# Designing a minibinder for a bacterial glutamine amidotransferase

How do you cover a greasy patch that is bordered by negative charge? The site on this bacterial glutamine amidotransferase sets leucine, tryptophan and tyrosine among acidic side chains, so a binder must suit both kinds of surface.

Target: MARLTGRTVAFLTSDKGIEEPELTTPWQAVADEGGTPVLVSAQPGTVSAVNNDLDPGGDYPVDRTLDQVSADDFDALVIPGGTVNADTLRTQEGAQALVKAFVGAGKPVAAICHGPWTLIEAGVVDGVTLTSYPSLATDLRNAGAAWVDREVVVAQTGGSTLITSRDPDDLPAFCAAVVDAVAG

Starting 91-residue minibinder: SEEEEIERAIAEVREEARRLAEEYGLSEEFEVAEELLALMKEGDPAEALMHFSQFINRVAEKYKDSEEAQEFVEVLRELDAELSRLLRLRR

Here is the predicted structure of the unmutated complex.
């Protein structure tokens, strides 16, 4: 049954180092439920994925650039991980602004693995219970979050649902929570 | 079986997409869609399916003012969803 018919979900990445299953699996979960996933990045062209941070993966065309979009264009935001991807993404003012705009609009935001680095930069984690790739736990606590070691955490920030998970092993739980939040 | 049901649905939706493409003058778009789907057998199926999904987005935008093209796009999205279900089942 198509739970996400008419819903559009932004997938926000930088240009390289995207952990491939963290992009493709939630993308397919949205599409499987009849939603429209859209790849958003800073520059036109393609982005490059990896597997296990180091092994080359596929290349994917960018559907929209950050300067072409606003939170009004989408129902939800998903931020895949990958160490290099997330390290670059968190420095992009457009990415930080887009996260803030989704939270300000009360729309769901989901981030997995290193993806929560961008949530730190956007200033949306203070007082929030969440998870991430474990190496981010100290960063998130220093930013005011309560980090827990769970496969998925569904929390609230500024009236928006915030969904976080740790790594690709958590993708079944992550995707279920994303679909629920976007359908809801 | 569930897999056989999904494969029948895929065949039916694919044939409907072909018919709409011929009727609405979108045969070039259907040919590209078919080429992208053929890559599922030759390479990484998950990568090929994501490229297919992104192609559908491009067709939807290019023809955003055409009700006929949007009907074709909806059939392609149904095909995308069935293929995604098949891929998930086979993992």
């Amino acid at each position: 049954m198509a739970r996400l018919t008419g819903r559009t979900v932004a997938f926000l990445t930088s240009d390289k180092g995207i952990e491939e299953p963290e992009l493709t699996t939630p993308w397919q979960a949205v599409a499987d439920e009849g939603g429209t996933p859209v790849l958003v990045s800073a520059q036109p062209g393609t982005v490059s994925a990896v597997n296990n941070d180091l092994d080359p993966g596929g290349d994917y065309p960018v559907d929209r650039t950050l300067d072409q979009v606003s939170a009004d264009d989408f129902d939800a935001l998903v931020i895949p991980g990958g160490t290099v991807n997330a390290d670059t993404l968190r420095t992009q003012e457009g990415a930080q602004a887009l996260v803030k705009a989704f939270v300000g609009a009360g729309k769901p935001v989901a981030a997995i693995c290193h993806g929560p680095w961008t949530l730190i930069e956007a200033g949306v984690v203070d007082g929030v219970t969440l998870t991430s790739y474990p190496s981010l736990a100290t960063d998130l606590r220093n930013a005011g979050a309560a980090w827990v070691d769970r496969e998925v955490v569904v929390a609230q920030t500024g009236g928006s649902t915030l969904i976080t998970s740790r790594d690709p092993d958590d993708l079944p739980a992550f995707c279920a929570a994303v679909v629920d939040a976007v359908a809801g | 079986s569930e897999e056989e049901e999904i494969e029948r649905a895929i065949a039916e939706v694919r044939e409907e997409a072909r018919r709409l493409a011929e009727e609405y003058g979108l045969s070039e778009e259907f040919e590209v869609a078919e080429e992208l789907l053929a890559l599922m057998k030759e390479g990484d199926p998950a990568e090929a399916l994501m490229h297919f999904s992104q192609f559908i987005n491009r067709v939807a935008e290019k023809y955003k003012d055409s009700e006929e093209a949007q009907e074709f796009v909806e059939v392609l999205r149904e095909l995308d969803a069935e293929l995604s279900r098949l891929l998930r089942l086979r993992r």

Every structure here is modeled, and every effect on binding is an estimate that no experiment has checked. Each mutant is compared with the parent sequence, the best design up to that point. Replacements are always in the binder.

## 1. E47D, H51R and R91I

Problem: Binder Glu47 rests on target Tyr60, near Glu20. His51 also touches Tyr60 and hydrogen-bonds to the target's Asp59 backbone, while Arg91 bonds to target Gln28. What do E47D, H51R and R91I do together?

Solution: Computed binding goes down sharply. Asp47 hydrogen-bonds to Tyr60, Arg51 keeps the backbone bond, and Ile91 has no lasting contact. Neither 47 nor 51 now packs against Tyr60, a possible cause, although the three effects cannot be separated.

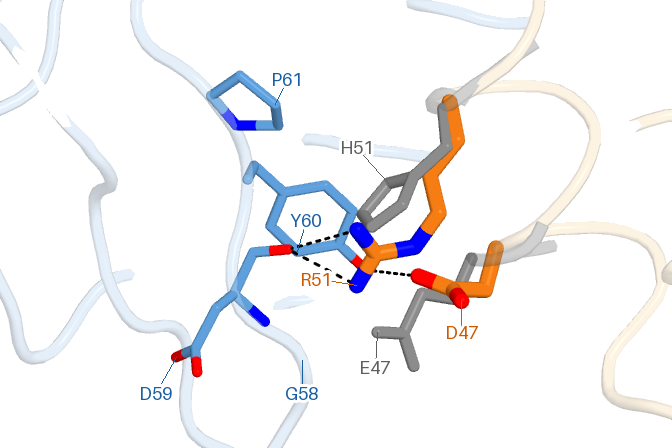
E47D and H51R beside target Asp59 and Tyr60, with old side chains gray, new ones orange and target residues blue. Here and below, any dashes link polar atoms that lie close in one sampled model; the discussion ignores those that don't recur across predictions.

## 2. S84N

Problem: Ser84, on the binder's fourth helix, lies against target Asp32. How does S84N fare?

Solution: Predicted binding is essentially unchanged, and serine stays. Asn84 reaches target Gln28 as well, but the extra contact apparently adds little.

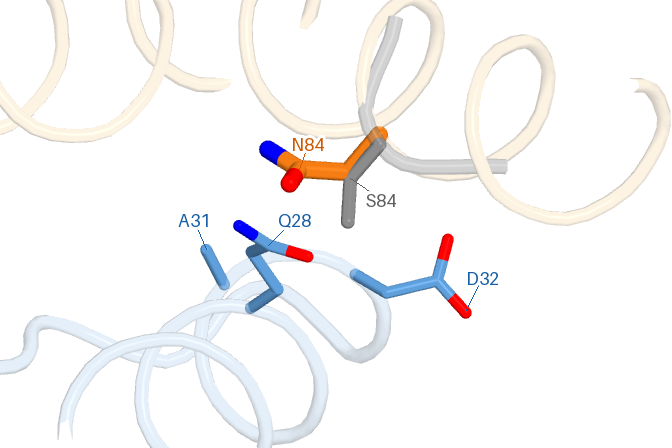
S84N with target Gln28, Ala31 and Asp32.

## 3. M50R

Problem: Met50, on the binder's third helix, nestles among target Leu23, Thr24, Trp27 and Tyr60. What happens with M50R?

Solution: The mutant is a far poorer predicted binder, with no reliable placement on the target. Burying a charge in this largely nonpolar pocket probably costs too much.

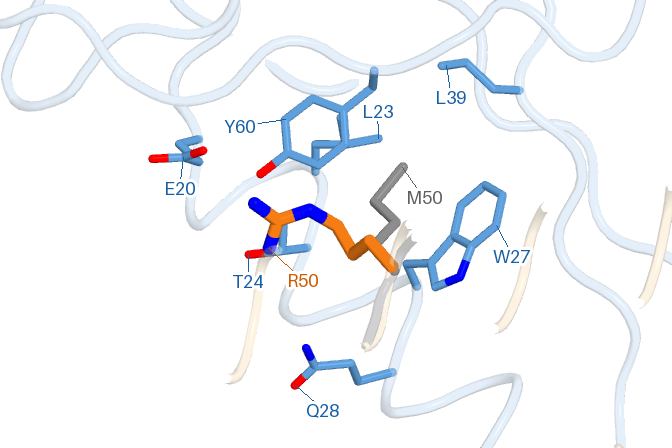
M50R laid onto the parent's pose, among target Leu23, Thr24, Trp27 and Tyr60.

## 4. S84T and R91N

Problem: Binder Ser84 touches target Asp32, and Arg91 bonds to target Gln28. What comes of S84T with R91N?

Solution: Predicted binding is reduced. Thr84 touches both Gln28 and Asp32, while Asn91 loses hold of the target. Either the branched threonine or the change at 91 could be responsible.

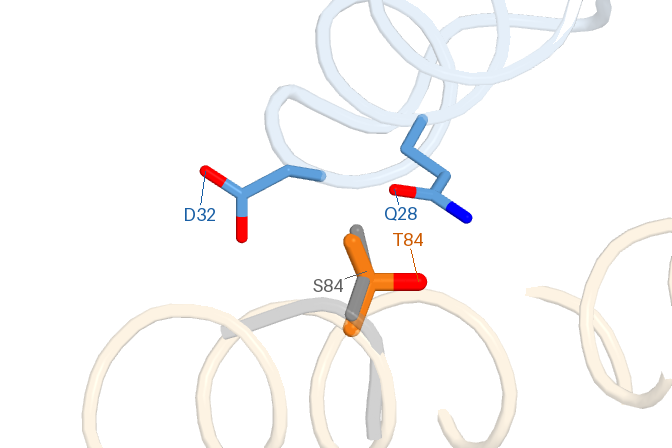
S84T beside target Gln28 and Asp32.

## 5. D44N and R91A

Problem: Asp44, in a binder loop, sits near target Glu20, another negative charge. Arg91 bonds to target Gln28. How does D44N with R91A compare?

Solution: Computed binding goes up, and this becomes the parent sequence. Neutral Asn44 only grazes Glu20, and Ala91 makes no stable contact. Relief of charge repulsion is the likely reason, though D44N is not tested alone. Arg91's bond seems dispensable.

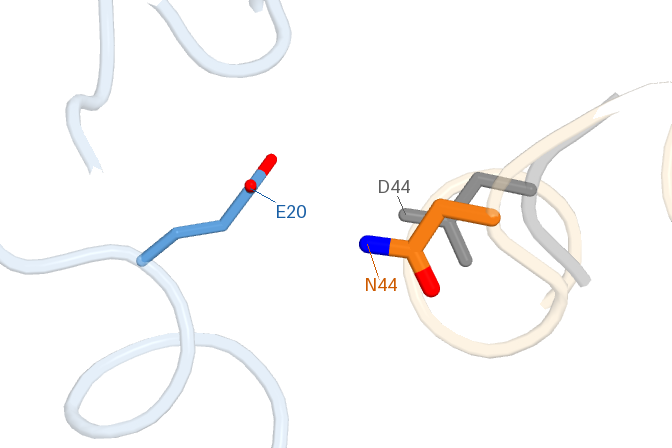
D44N next to target Glu20.

## 6. M50R

Problem: In the new parent, binder Met50 still fills the pocket of target Leu23, Thr24, Trp27 and Tyr60. What does M50R do in this background?

Solution: Predicted binding again falls steeply, and no convincing complex forms. The cost of burying arginine presumably remains.

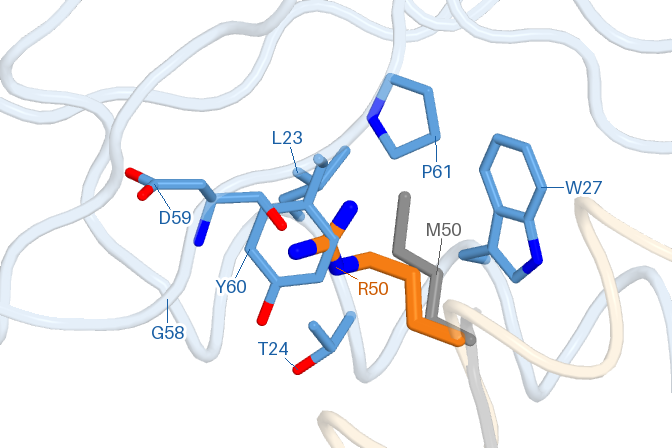
M50R superimposed on the parent's pose, near target Leu23, Thr24, Trp27 and Tyr60.

## 7. M50L

Problem: Binder Met50 brings a flexible, unbranched chain to those same four target residues. What is the effect of M50L?

Solution: The mutant is predicted to bind more tightly, and Leu50 is carried forward. It keeps all four partners, while binder His51 gains packing against target Pro61, and Gln54 against target Asp63. Leucine preserves the nonpolar character and may let the helix settle more snugly.

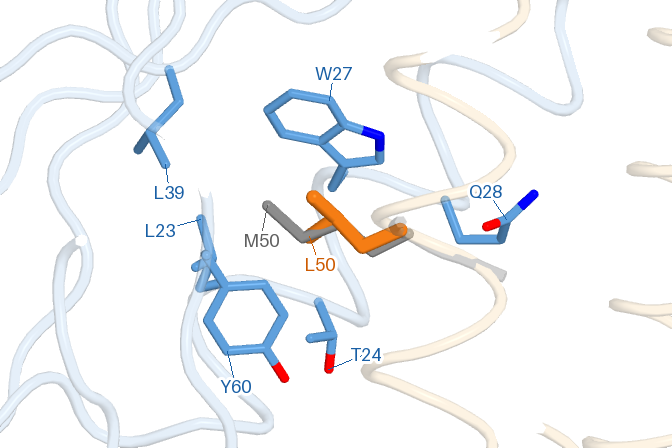
M50L among target Leu23, Thr24, Trp27 and Tyr60.

## 8. V13L, N44D and L50M

Problem: Binder Val13, on the first helix, has no regular target partner. Asn44 now hydrogen-bonds to target Glu20, and Leu50 occupies the pocket. What follows from V13L, N44D and L50M?

Solution: The combination is computed to be strongly unfavorable. Met50 keeps the pocket contacts and Leu13 stays off the interface. Asp44 trades a hydrogen bond for repulsion from Glu20, and binder Glu47 loses its bond to the target's Asp59 backbone. Charge is a plausible culprit, but the other replacements may contribute.

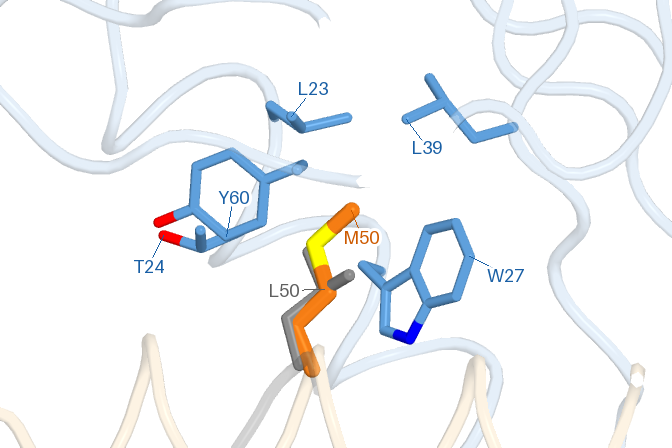
L50M with target Leu23, Thr24, Trp27 and Tyr60.

## 9. E47A

Problem: Binder Glu47 lies along target Gly58 and Tyr60 and hydrogen-bonds to the Asp59 backbone. How does E47A perform?

Solution: Computed binding goes down a long way. Ala47 retains only Tyr60, and the bonds from binder Asn44 to target Glu20 and from Gln54 to target Asp63 also vanish. Glutamate's reach and polar tip appear to steady this edge, despite the acidic surroundings.

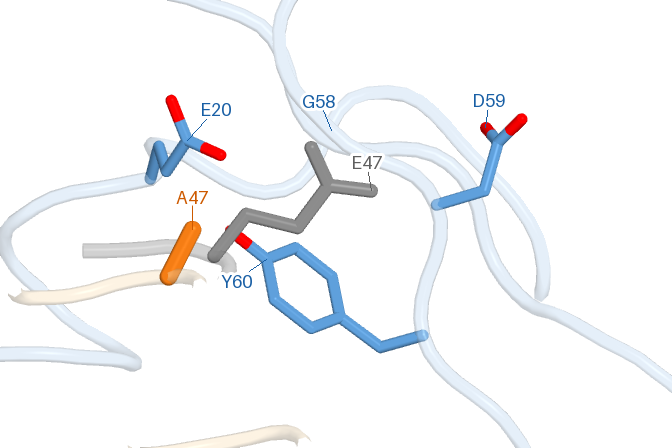
E47A near target Glu20, Gly58, Asp59 and Tyr60.

## 10. E67P and A81R

Problem: On the binder's fourth helix, Glu67 has no consistent target contact and Ala81 just brushes target Asp32. What do E67P and A81R bring?

Solution: This mutant is predicted to bind more weakly. Arg81 lies against Asp32, which looks electrostatically suitable, and Pro67 stays clear of the target. The contacts do not explain the loss, though proline may disturb the helix.

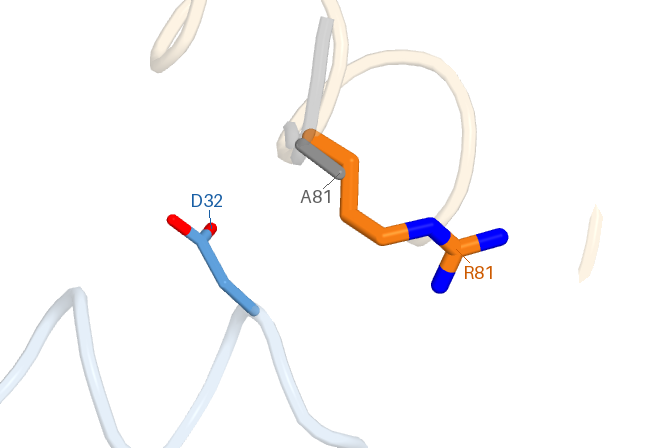
A81R beside target Asp32.

## 11. E47A, L50M and L87V

Problem: Binder Glu47 holds target Gly58, Asp59 and Tyr60, Leu50 sits in the pocket, and Leu87 has no fixed target partner. What is the result of E47A, L50M and L87V?

Solution: Predicted binding is greatly reduced, and the binder shifts. Ala47 touches only Tyr60, Met50 adds a backbone bond to target Trp27, and Val87 remains uninvolved. Other new bonds form, but binder Asn44 lets go of target Glu20, and His51 of Asp59. E47A is damaging alone, so it probably accounts for much of this.

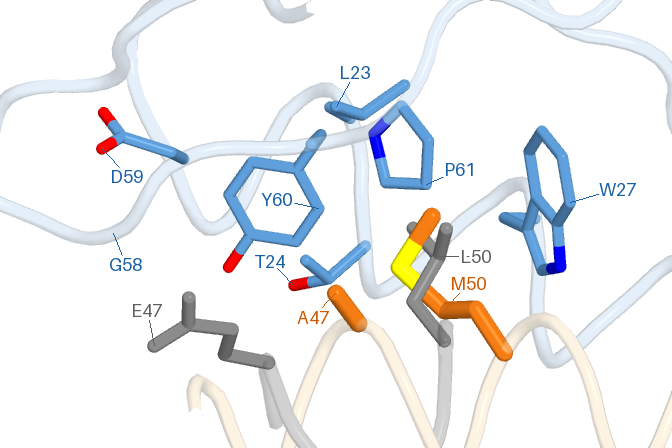
L50M and E47A with target Leu23, Trp27, Asp59 and Tyr60.

## 12. H51Q

Problem: Binder His51 hydrogen-bonds to the target's Asp59 backbone and leans on Pro61. Where does H51Q lead?

Solution: The mutant is a much poorer predicted binder. Gln51 keeps both interactions, so the contacts offer no explanation. Perhaps the flat, rigid ring fits in a way that flexible chains cannot.

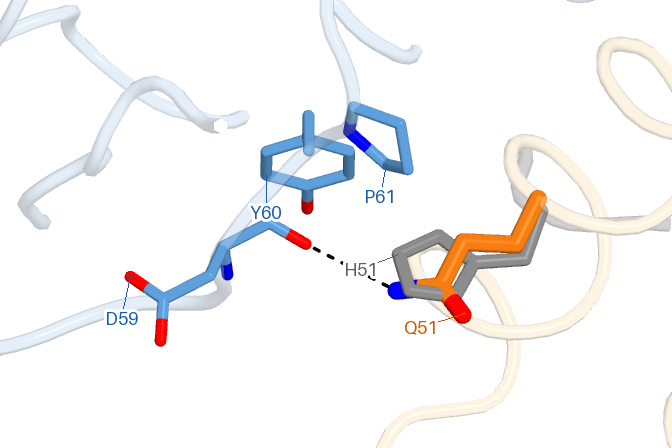
H51Q beside target Asp59, Tyr60 and Pro61.

## 13. Q54V and D80S

Problem: Binder Gln54 touches target Trp27 and hydrogen-bonds to Asp63 and the Pro61 backbone. Asp80 bonds to target Gln28, near the like-charged Asp32. What happens with Q54V and D80S?

Solution: Computed binding drops heavily, leaving no trustworthy pose. Valine cannot make glutamine's side-chain hydrogen bonds, a likely cause, but D80S may share the blame.

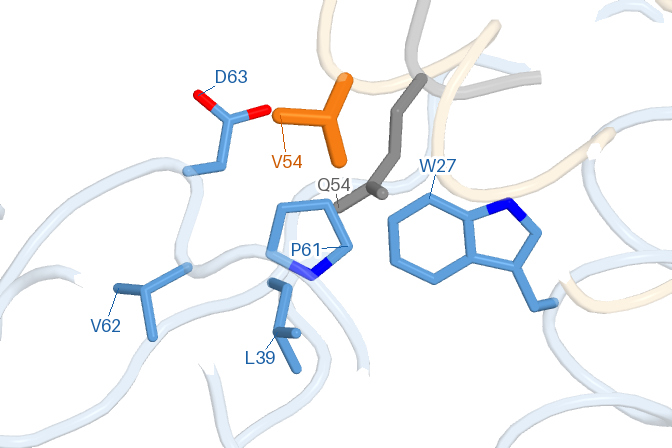
Q54V near target Trp27, Pro61 and Asp63.

## 14. L50M, R77S and A81R

Problem: Binder Leu50 fills the pocket, while Arg77 and Ala81 only skim target Thr36 and Asp32, respectively. How do L50M, R77S and A81R fare?

Solution: Predicted binding is improved, giving a new parent sequence. Met50 keeps the four pocket partners, Ser77 sits free of the target, and Arg81 meets Asp32. Since leucine outperforms methionine in mutant 7, the gain may come from moving positive charge toward Asp32, though no replacement is isolated here.

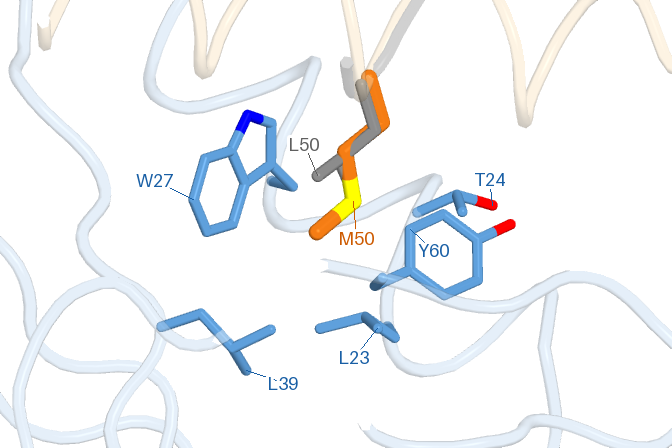
L50M in the pocket of target Leu23, Thr24, Trp27 and Tyr60.

## 15. V13L, M50L and S77R

Problem: Binder Met50 occupies the pocket, and neither Val13 nor Ser77 holds on to the target. What do V13L, M50L and S77R change?

Solution: The set is computed to be unfavorable. Leu50 restores the neighboring packing seen in mutant 7, while Leu13 and Arg77 find no steady partner. These contacts leave the decline unexplained. Leu13 might strain the fold, or Arg77 might repel Arg81 one helical turn away.

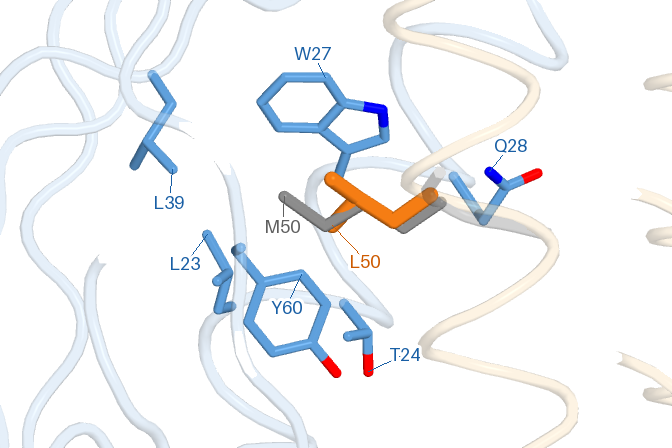
M50L surrounded by target Leu23, Thr24, Trp27 and Tyr60.

## What this target wants

The best design is mutant 14, which carries D44N, R77S, A81R and R91A. It is predicted to bind far more tightly than the starting design, with a confidently modeled interface.

Final sequence: SEEEEIERAIAEVREEARRLAEEYGLSEEFEVAEELLALMKEGNPAEALMHFSQFINRVAEKYKDSEEAQEFVEVLSELDRELSRLLRLRA

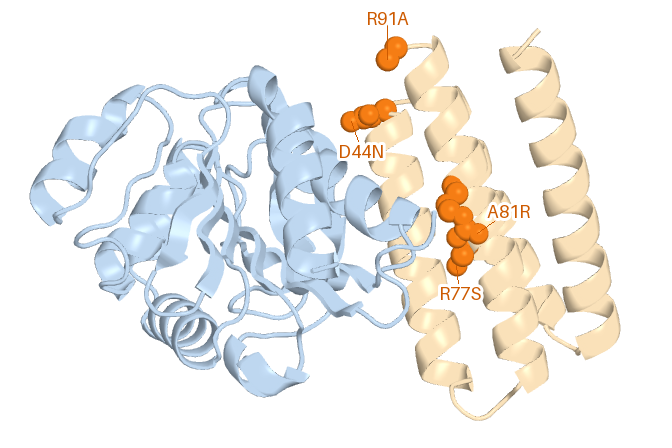
The final complex, with the target pale blue, the binder pale orange and side chains that differ from the start as orange spheres.

The predictions favor a nonpolar side chain at binder position 50, methionine or leucine, against target Leu23, Thr24, Trp27 and Tyr60. Around it, they favor Glu47 and His51 along the target's Asp59 backbone and Tyr60, and probably Gln54 for its bonds to Pro61 and Asp63. Binder Ser53 and Asn57 add modeled bonds to target Trp27 and the Pro37 backbone, but are never varied.

At the acidic borders, the better predicted binders place neutral Asn44 by target Glu20, and Arg81 alongside Arg88 by target Asp32, although the evidence for 44 and 81 comes from combined replacements. Position 84 accepts serine or asparagine, and 91 needs no contact.

The models argue against arginine in the pocket, shortening Glu47, replacing His51 and, less certainly, an acid at position 44.